Student: The target is a tyrosine-type recombinase/integrase from Enterobacterales: MGNAMVALKTAGEVKAVSAELAKNKKTNLFRCLWAMQFESALRFGDAVKLTWVQFAEGKTHLSIKQEKTGKLHKVAITPAMRFIVQARREEAADRPCFGEYIFSLSDLRSKGQPVSHNAVLTEYGKCGRRAGFQDVGSHTPRKS

The starting nanobody, numbered sequentially along its chain, is: EVQLVESGGGLVQAGGSLRLSCVASGIDDSDGVTAWYRQPPGNERDWVATIYRSSTQYADSVKGRFTVSRDNAKNTLYLQMNSLEPEDTATYYCWDLFLIIWGQGTLVTVSS

In silico complex, binder last:
Amino acid sequence: MGNAMVALKTAGEVKAVSAELAKNKKTNLFRCLWAMQFESALRFGDAVKLTWVQFAEGKTHLSIKQEKTGKLHKVAITPAMRFIVQARREEAADRPCFGEYIFSLSDLRSKGQPVSHNAVLTEYGKCGRRAGFQDVGSHTPRKS
Amino acid sequence: EVQLVESGGGLVQAGGSLRLSCVASGIDDSDGVTAWYRQPPGNERDWVATIYRSSTQYADSVKGRFTVSRDNAKNTLYLQMNSLEPEDTATYYCWDLFLIIWGQGTLVTVSS
């Protein structure tokens, strides 16, 4: 039986998984990605490929070519998103493979590429099980 | 159990000051992105101020009157509110971006 991706259903489930993600002291990448997906409503495939240039000073919107549909989608940049990006920059800037992607581990293994789908599934799944939920995947926590 | 608990609200005359507190429990929140929001009676929730480490940002309506700060030893977020005006009347909530949680709120009423 392979891992199944499960959308979280309630604010309580999102809160519990968020608390487990926050316990990772080796990297803030996963809690930041989780928060970005929640704040932006972007799918994992689009959120994971966000770049520093997209958040340059003065930008008010992201222009995203959606991975599944190919259509251009505009997302307003919120103050919360800018703080997520700042938290990522403070961790990533001193790593050996700092590159163009916000959500890269920026270590020699990643080579500056976005964190892999499998790495995210593993971490979200682990934190989900610690919080009492099975099959937590890379799908966005939902605003509600 | 991770929780945010606000306190310090009350009735104050215009021109007065209050300090609100938001205590995080169940997790060390020193690297969190935390914010104050407020909801005036009958209106939607409005952003007030955010702090992350030494970086702060404020809504235009409160700049120069409100100061957000954090005491990491106490795991506590503060909002110092000076020169209060009747339009500052609202329920004030703290919010943690990474934990994706709200506090229960504390009511501030500013009378003329």
């Amino acid at each position: 039986m392979g891992n199944a991706m499960v959308a979280l259903k309630t604010a309580g489930e999102v809160k519990a998984v968020s608390a487990e993600l926050a316990k990772n002291k080796k990297t803030n990448l996963f809690r930041c990605l989780w928060a970005m997906q929640f704040e932006s409503a972007l799918r994992f495939g689009d959120a994971v490929k966000l770049t520093w240039v997209q958040f340059a000073e003065g930008k008010t919107h992201l222009s995203i070519k959606q991975e599944k549909t190919g259509k251009l989608h505009k997302v307003a940049i919120t103050p919360a998103m800018r703080f997520i990006v700042q938290a990522r920059r403070e961790e990533a800037a001193d790593r050996p493979c700092f590159g163009e992607y916000i959500f890269s581990l920026s270590d020699l293994r990643s080579k500056g590429q976005p964190v892999s789908h499998n790495a995210v599934l593993t971490e979200y799944g682990k934190c989900g099980r610690r919080a009492g939920f099975q099959d937590v995947g890379s799908h966005t926590p939902r605003k509600s | 159990e991770v929780q945010l608990v606000e306190s310090g609200g009350g009735l104050v005359q215009a021109g007065g000051s209050l300090r609100l507190s938001c205590v995080a429990s169940g997790i060390d929140d020193s690297d969190g992105v935390t914010a104050w929001y407020r909801q005036p009676p009958g209106n939607e929730r409005d952003w007030v101020a955010t702090i992350y480490r030494s970086s702060t940002q404020y809504a235009d309506s409160v700049k120069g009157r409100f100061t957000v700060s954090r005491d990491n030893a106490k795991n506590t977020l503060y909002l110092q509110m000076n020169s209060l005006e009747p339009e500052d009347t609202a329920t004030y909530y703290c919010w943690d971006l990474f934990l994706i949680i709200w506090g229960q709120g504390t009511l501030v009423t500013v009378s003329s």

Tutor: Every structure and outcome here comes from computation, with nothing measured in a lab.

Student: Is the mutant with L to I at binder position 99 worse at binding than the starting design?

Tutor: Yes, it is predicted to be far worse. L99, in CDR3, rests against the target's A19, while the mutant has no reliable placement on the target. Isoleucine is just as large but branches closer to the backbone, so shape may be the problem. The starting design remains our template, the best design so far.

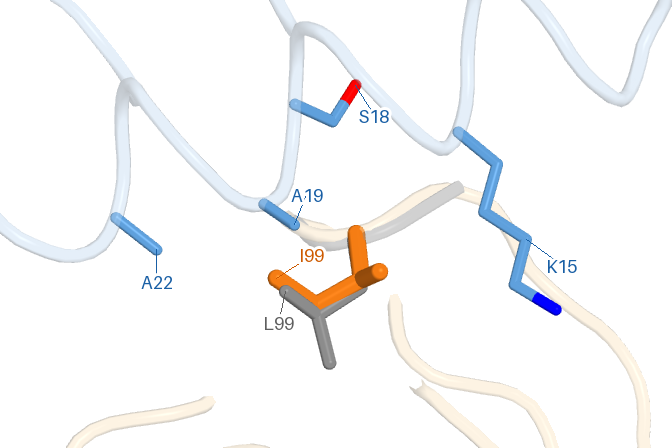
L to I at position 99, with the old side chain gray, the new one orange, and target residues K15, S18, A19 and A22 blue. In every panel, a dashed line is a polar contact in that particular model; the text goes by what most predictions agree on, which may be fewer bonds.

Student: Is binding preserved, improved or reduced following F to M at position 98?

Tutor: Sharply reduced, in the prediction. This CDR3 ring lies against the target's R31, C32, A35 and A87, and with methionine no convincing complex emerges. A flexible chain probably cannot replace a broad, rigid ring. F98 stays.

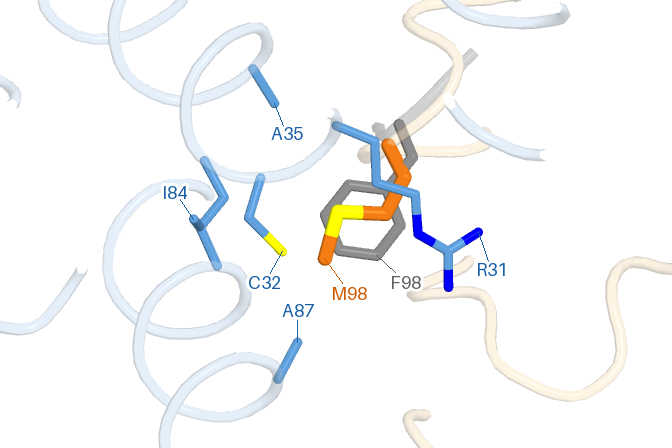
F to M at position 98, with target residues R31, C32, A35, I84 and A87.

Student: For S to Y at position 55, which way does binding move, if at all?

Tutor: Upward: predicted binding improves greatly. S55, in CDR2, hydrogen-bonds to the target's Q86, whereas tyrosine packs against that residue. Covering this surface seems to be worth more than the small polar contact. Y55 enters the template.

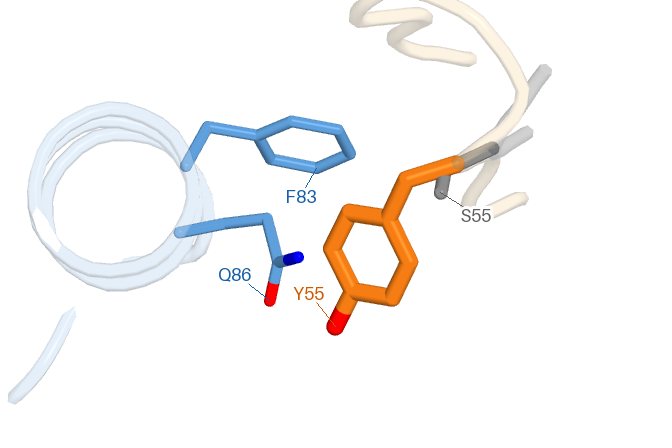
S to Y at position 55, with target residues F83 and Q86.

Student: Could V to I at position 33 boost binding?

Tutor: Yes, a boost is predicted. V33, in CDR1, touches the target's F83, and isoleucine keeps that contact while also reaching I84. Its extra carbon plausibly fills space beside these two hydrophobic residues. The template now carries I33 and Y55.

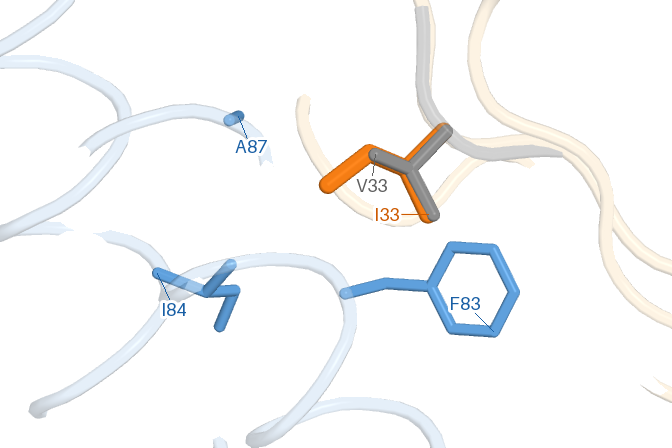
V to I at position 33, with target residues F83, I84 and A87.

Student: Would Y to T at position 55 tighten or loosen the grip on the target?

Tutor: Loosen it considerably, as modelled. In this template Y55 contacts the target's F83 and Q86. Threonine touches both and even adds a hydrogen bond to Q86, but elsewhere binder Y52 loses target E90, and binder I100 loses target S18. As with serine, a short side chain bonding to Q86 appears to be a poor substitute. We keep Y55.

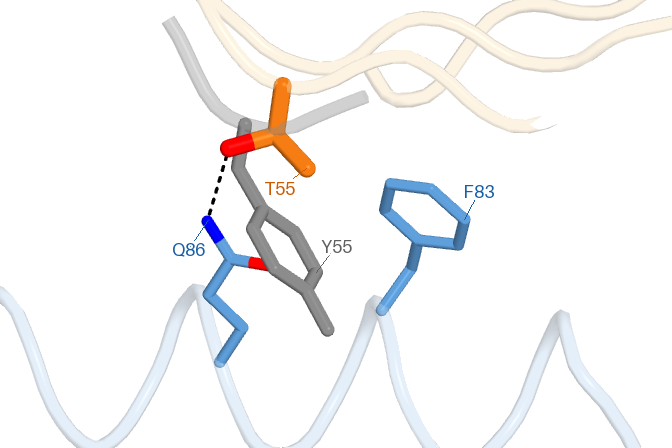
Y to T at position 55, with target residues F83 and Q86.

Student: Does the mutant with F to P at position 98 bind worse than the template?

Tutor: Yes, its computed binding is much worse. F98 sits against the target's R31, C32 and A35, and the proline mutant finds no dependable binding position. Proline removes the aromatic ring and constrains the backbone, either of which could upset CDR3. The swap is dropped.

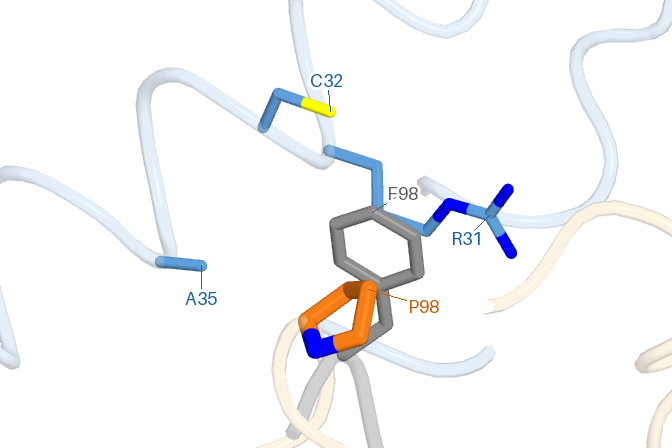
F to P at position 98, with target residues R31, C32 and A35.

Student: Does L to V at position 97 preserve, improve or reduce binding?

Tutor: It improves predicted binding. Both side chains at this CDR3 position meet the target's A80 and I84. Nearby, binder I100 gains target V14 and gives up S18, while binder F98 loses target A35. The shorter side chain may let the loop settle more comfortably. V97 joins I33 and Y55 in the template.

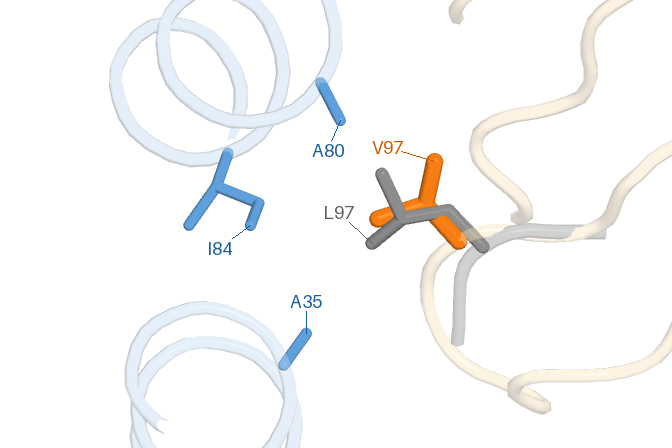
L to V at position 97, with target residues A35, A80 and I84.

Student: What is the direction of any change with Y to L at position 52?

Tutor: Downward: modelled binding deteriorates. Y52, in CDR2, spans the target's F83, A87 and E90. Leucine keeps the first two but trades E90 for Q86, and binder F98 regains target A35. Those gains apparently do not make up for the ring's reach and flat surface, so Y52 stays.

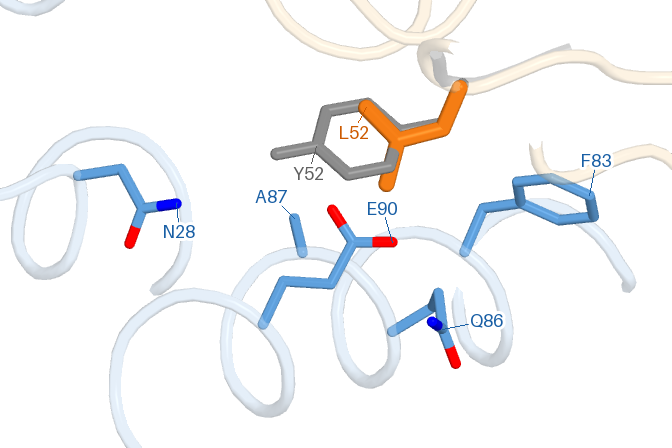
Y to L at position 52, with target residues N28, F83, Q86, A87 and E90.

Student: Could L to T at position 99 strengthen binding?

Tutor: No, it is expected to weaken it. Leucine leans on the target's A19, whereas threonine only grazes K15, S18 and A19. Binder W95 picks up target A80, but binder I27 and I100 lose target A19 and V14, respectively. Threonine is probably too short or too polar here. The template keeps L99.

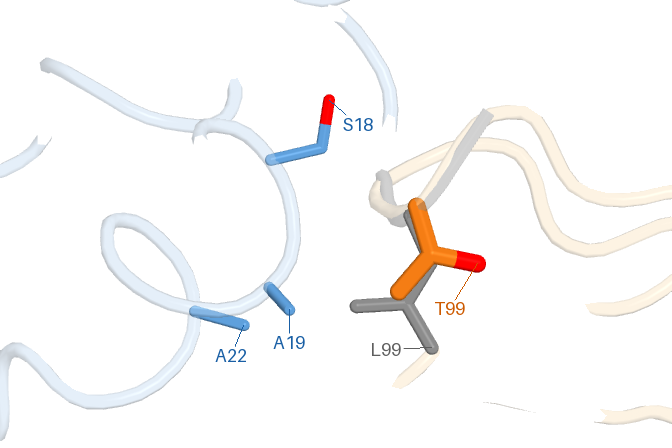
L to T at position 99, with target residues S18, A19 and A22.

Student: Would I to V at position 101 tighten or loosen the hold?

Tutor: Neither, going by the prediction. Both residues at this CDR3 position contact the target's K15, suggesting that isoleucine's extra carbon contributes little. The template is unchanged.

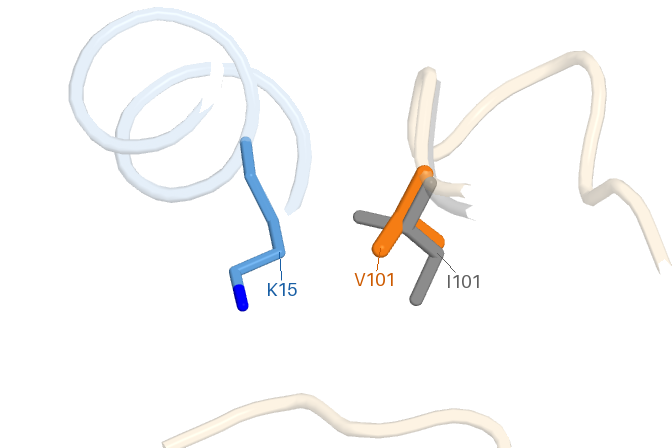
I to V at position 101, with target residue K15.

Student: Is the mutant with I to R at position 33 a poorer binder than the template?

Tutor: Yes, it is predicted to be far poorer. I33 nestles against the target's F83 and I84, and with arginine the binder cannot be placed with any certainty. Burying a long, charged side chain against that hydrophobic patch is likely costly. I33 stays.

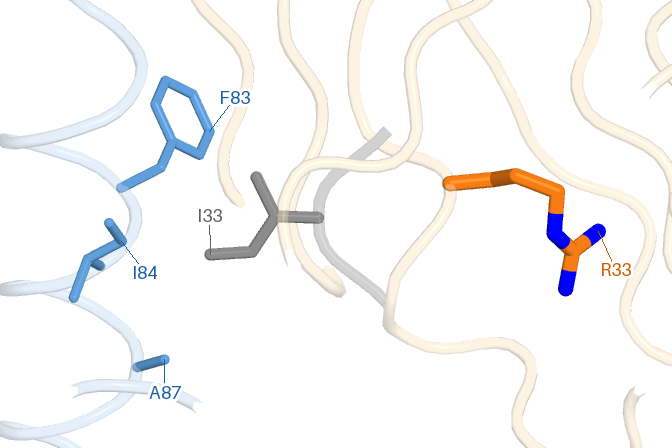
I to R at position 33, with the mutant laid onto the template's pose beside target residues F83, I84 and A87.

Student: Is binding preserved, improved or reduced after Y to V at position 55?

Tutor: Preserved, as computed. Valine keeps the contact with the target's F83 and loses Q86, so the ring is dispensable. Threonine has nearly the same shape yet fares badly, albeit on an earlier template, which suggests that a hydroxyl close to the backbone is the drawback. With no clear gain, Y55 remains.

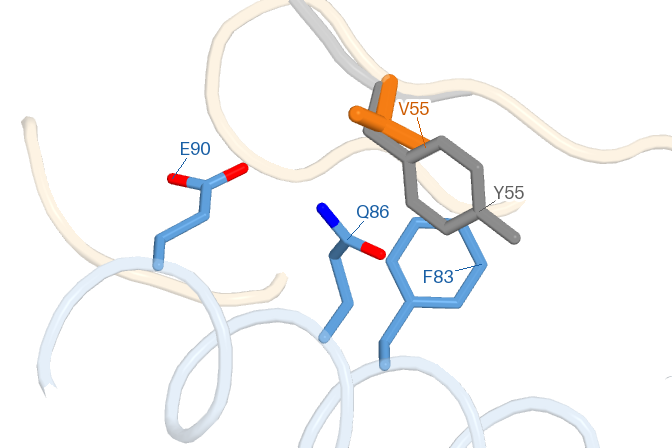
Y to V at position 55, with target residues F83, Q86 and E90.

Student: For V to T at position 97, does binding shift in either direction?

Tutor: No real shift is predicted. Threonine holds on to the target's I84 but loses A80. Meanwhile binder Y55 gains hydrogen bonds to target Q86 and E90, and binder Y52 loses its E90 contact. At this position, compact shape may matter more than polarity. We keep V97.

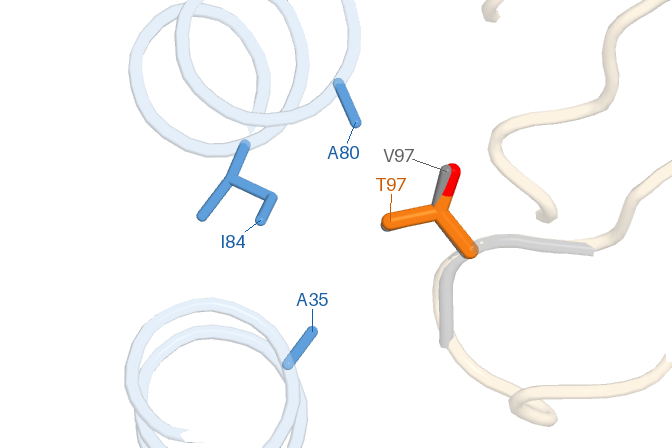
V to T at position 97, with target residues A35, A80 and I84.

Student: Could Y to R at position 55 boost binding?

Tutor: No, predicted binding stays about level. Arginine gives up the target's F83, still lies along Q86, and forms a salt bridge with E90. The charge pair may offset the lost packing. The template retains Y55.

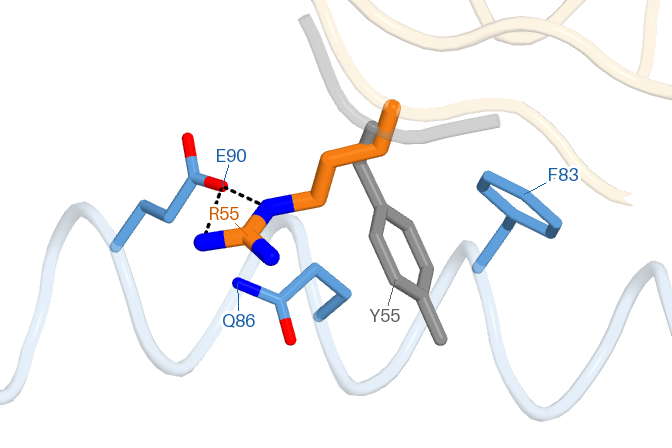
Y to R at position 55, with target residues F83, Q86 and E90.

Student: Would L to W at position 99 tighten or loosen the grip?

Tutor: Loosen it, according to the prediction. Tryptophan keeps the target's A19 and adds A22, and binder Y55 gains hydrogen bonds to target Q86 and E90. However, binder I27 loses target A19, and binder Y52 loses target E90. The bulky ring may nudge the binder into a poorer fit. L99 stays.

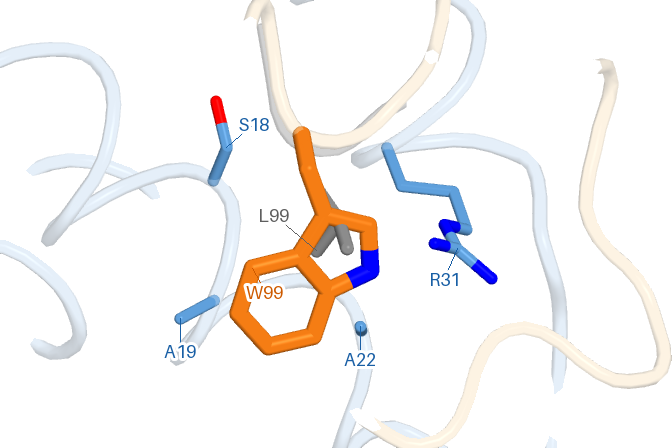
L to W at position 99, with target residues S18, A19, A22 and R31.

Student: Is the mutant with I to L at position 51 worse at binding?

Tutor: No, it is modelled as roughly equivalent. Either residue at this CDR2 position only brushes the target's F83. Binder Y55 gains hydrogen bonds to target Q86 and E90 while binder Y52 loses its E90 contact, with no evident net benefit. The swap is not kept.

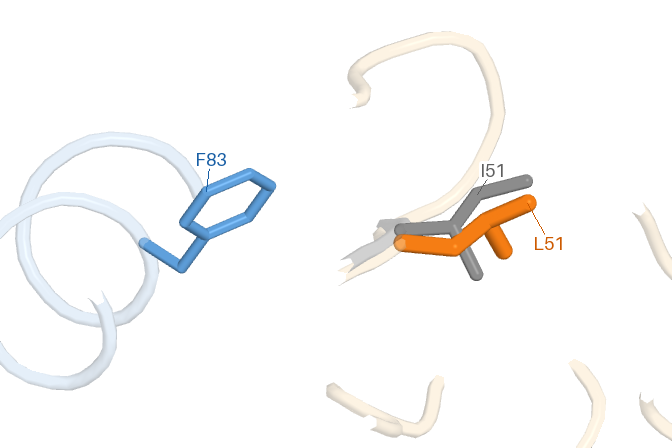
I to L at position 51, with target residue F83.

Student: Is binding preserved, improved or reduced following I to W at position 100?

Tutor: Preserved, in the prediction. I100, in CDR3, contacts the target's V14 and F38. Tryptophan keeps both and reaches A11, while binder F98 regains target A35. There seems to be room for a larger hydrophobic group, though the contacts do not explain why it brings no gain. I100 stays.

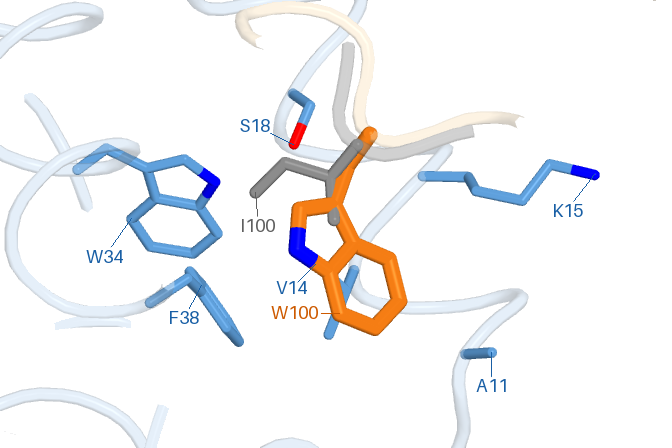
I to W at position 100, with target residues A11, V14, K15, S18, W34 and F38.

Student: Which design comes out best overall?

Tutor: The template with S to Y at position 55, V to I at position 33 and L to V at position 97. It is predicted to bind far better than the starting design, and its interface is modelled with confidence.

Its sequence is: EVQLVESGGGLVQAGGSLRLSCVASGIDDSDGITAWYRQPPGNERDWVATIYRSYTQYADSVKGRFTVSRDNAKNTLYLQMNSLEPEDTATYYCWDVFLIIWGQGTLVTVSS

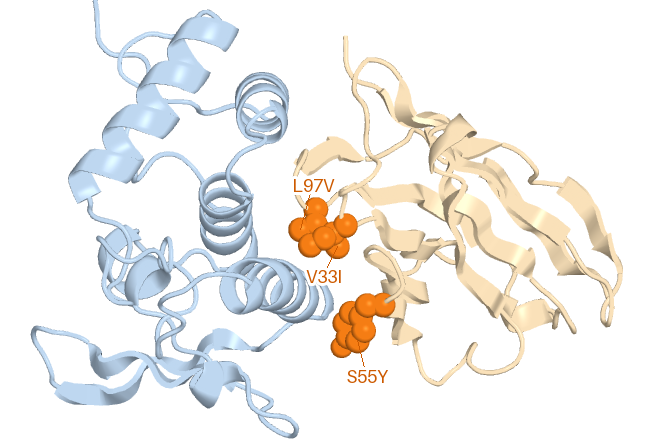
The whole final complex, with the target pale blue, the binder pale orange, and the side chains that differ from the start as orange spheres.

Student: What does this target want from a binder?

Tutor: The predictions favor well-fitted, largely hydrophobic packing against its helices. The target's F83 is a hub, surrounded by binder I33, T50, Y52, Y55 and Q57, while binder R53 forms a salt bridge with target E90. On the binder, isoleucine is favored at 33 and tyrosine over leucine at 52. Position 55 accepts tyrosine, valine or arginine.

In CDR3, they favor compact valine or threonine at 97 against target I84, phenylalanine at 98 against target R31 and C32, and leucine at 99 against target A19. There is more latitude at 100, which takes isoleucine or tryptophan, and at 101, which takes isoleucine or valine.

They argue against arginine at 33, serine or threonine at 55, methionine or proline at 98, and isoleucine, threonine or tryptophan at 99. Extra contacts or hydrogen bonds alone do not reliably improve predicted binding.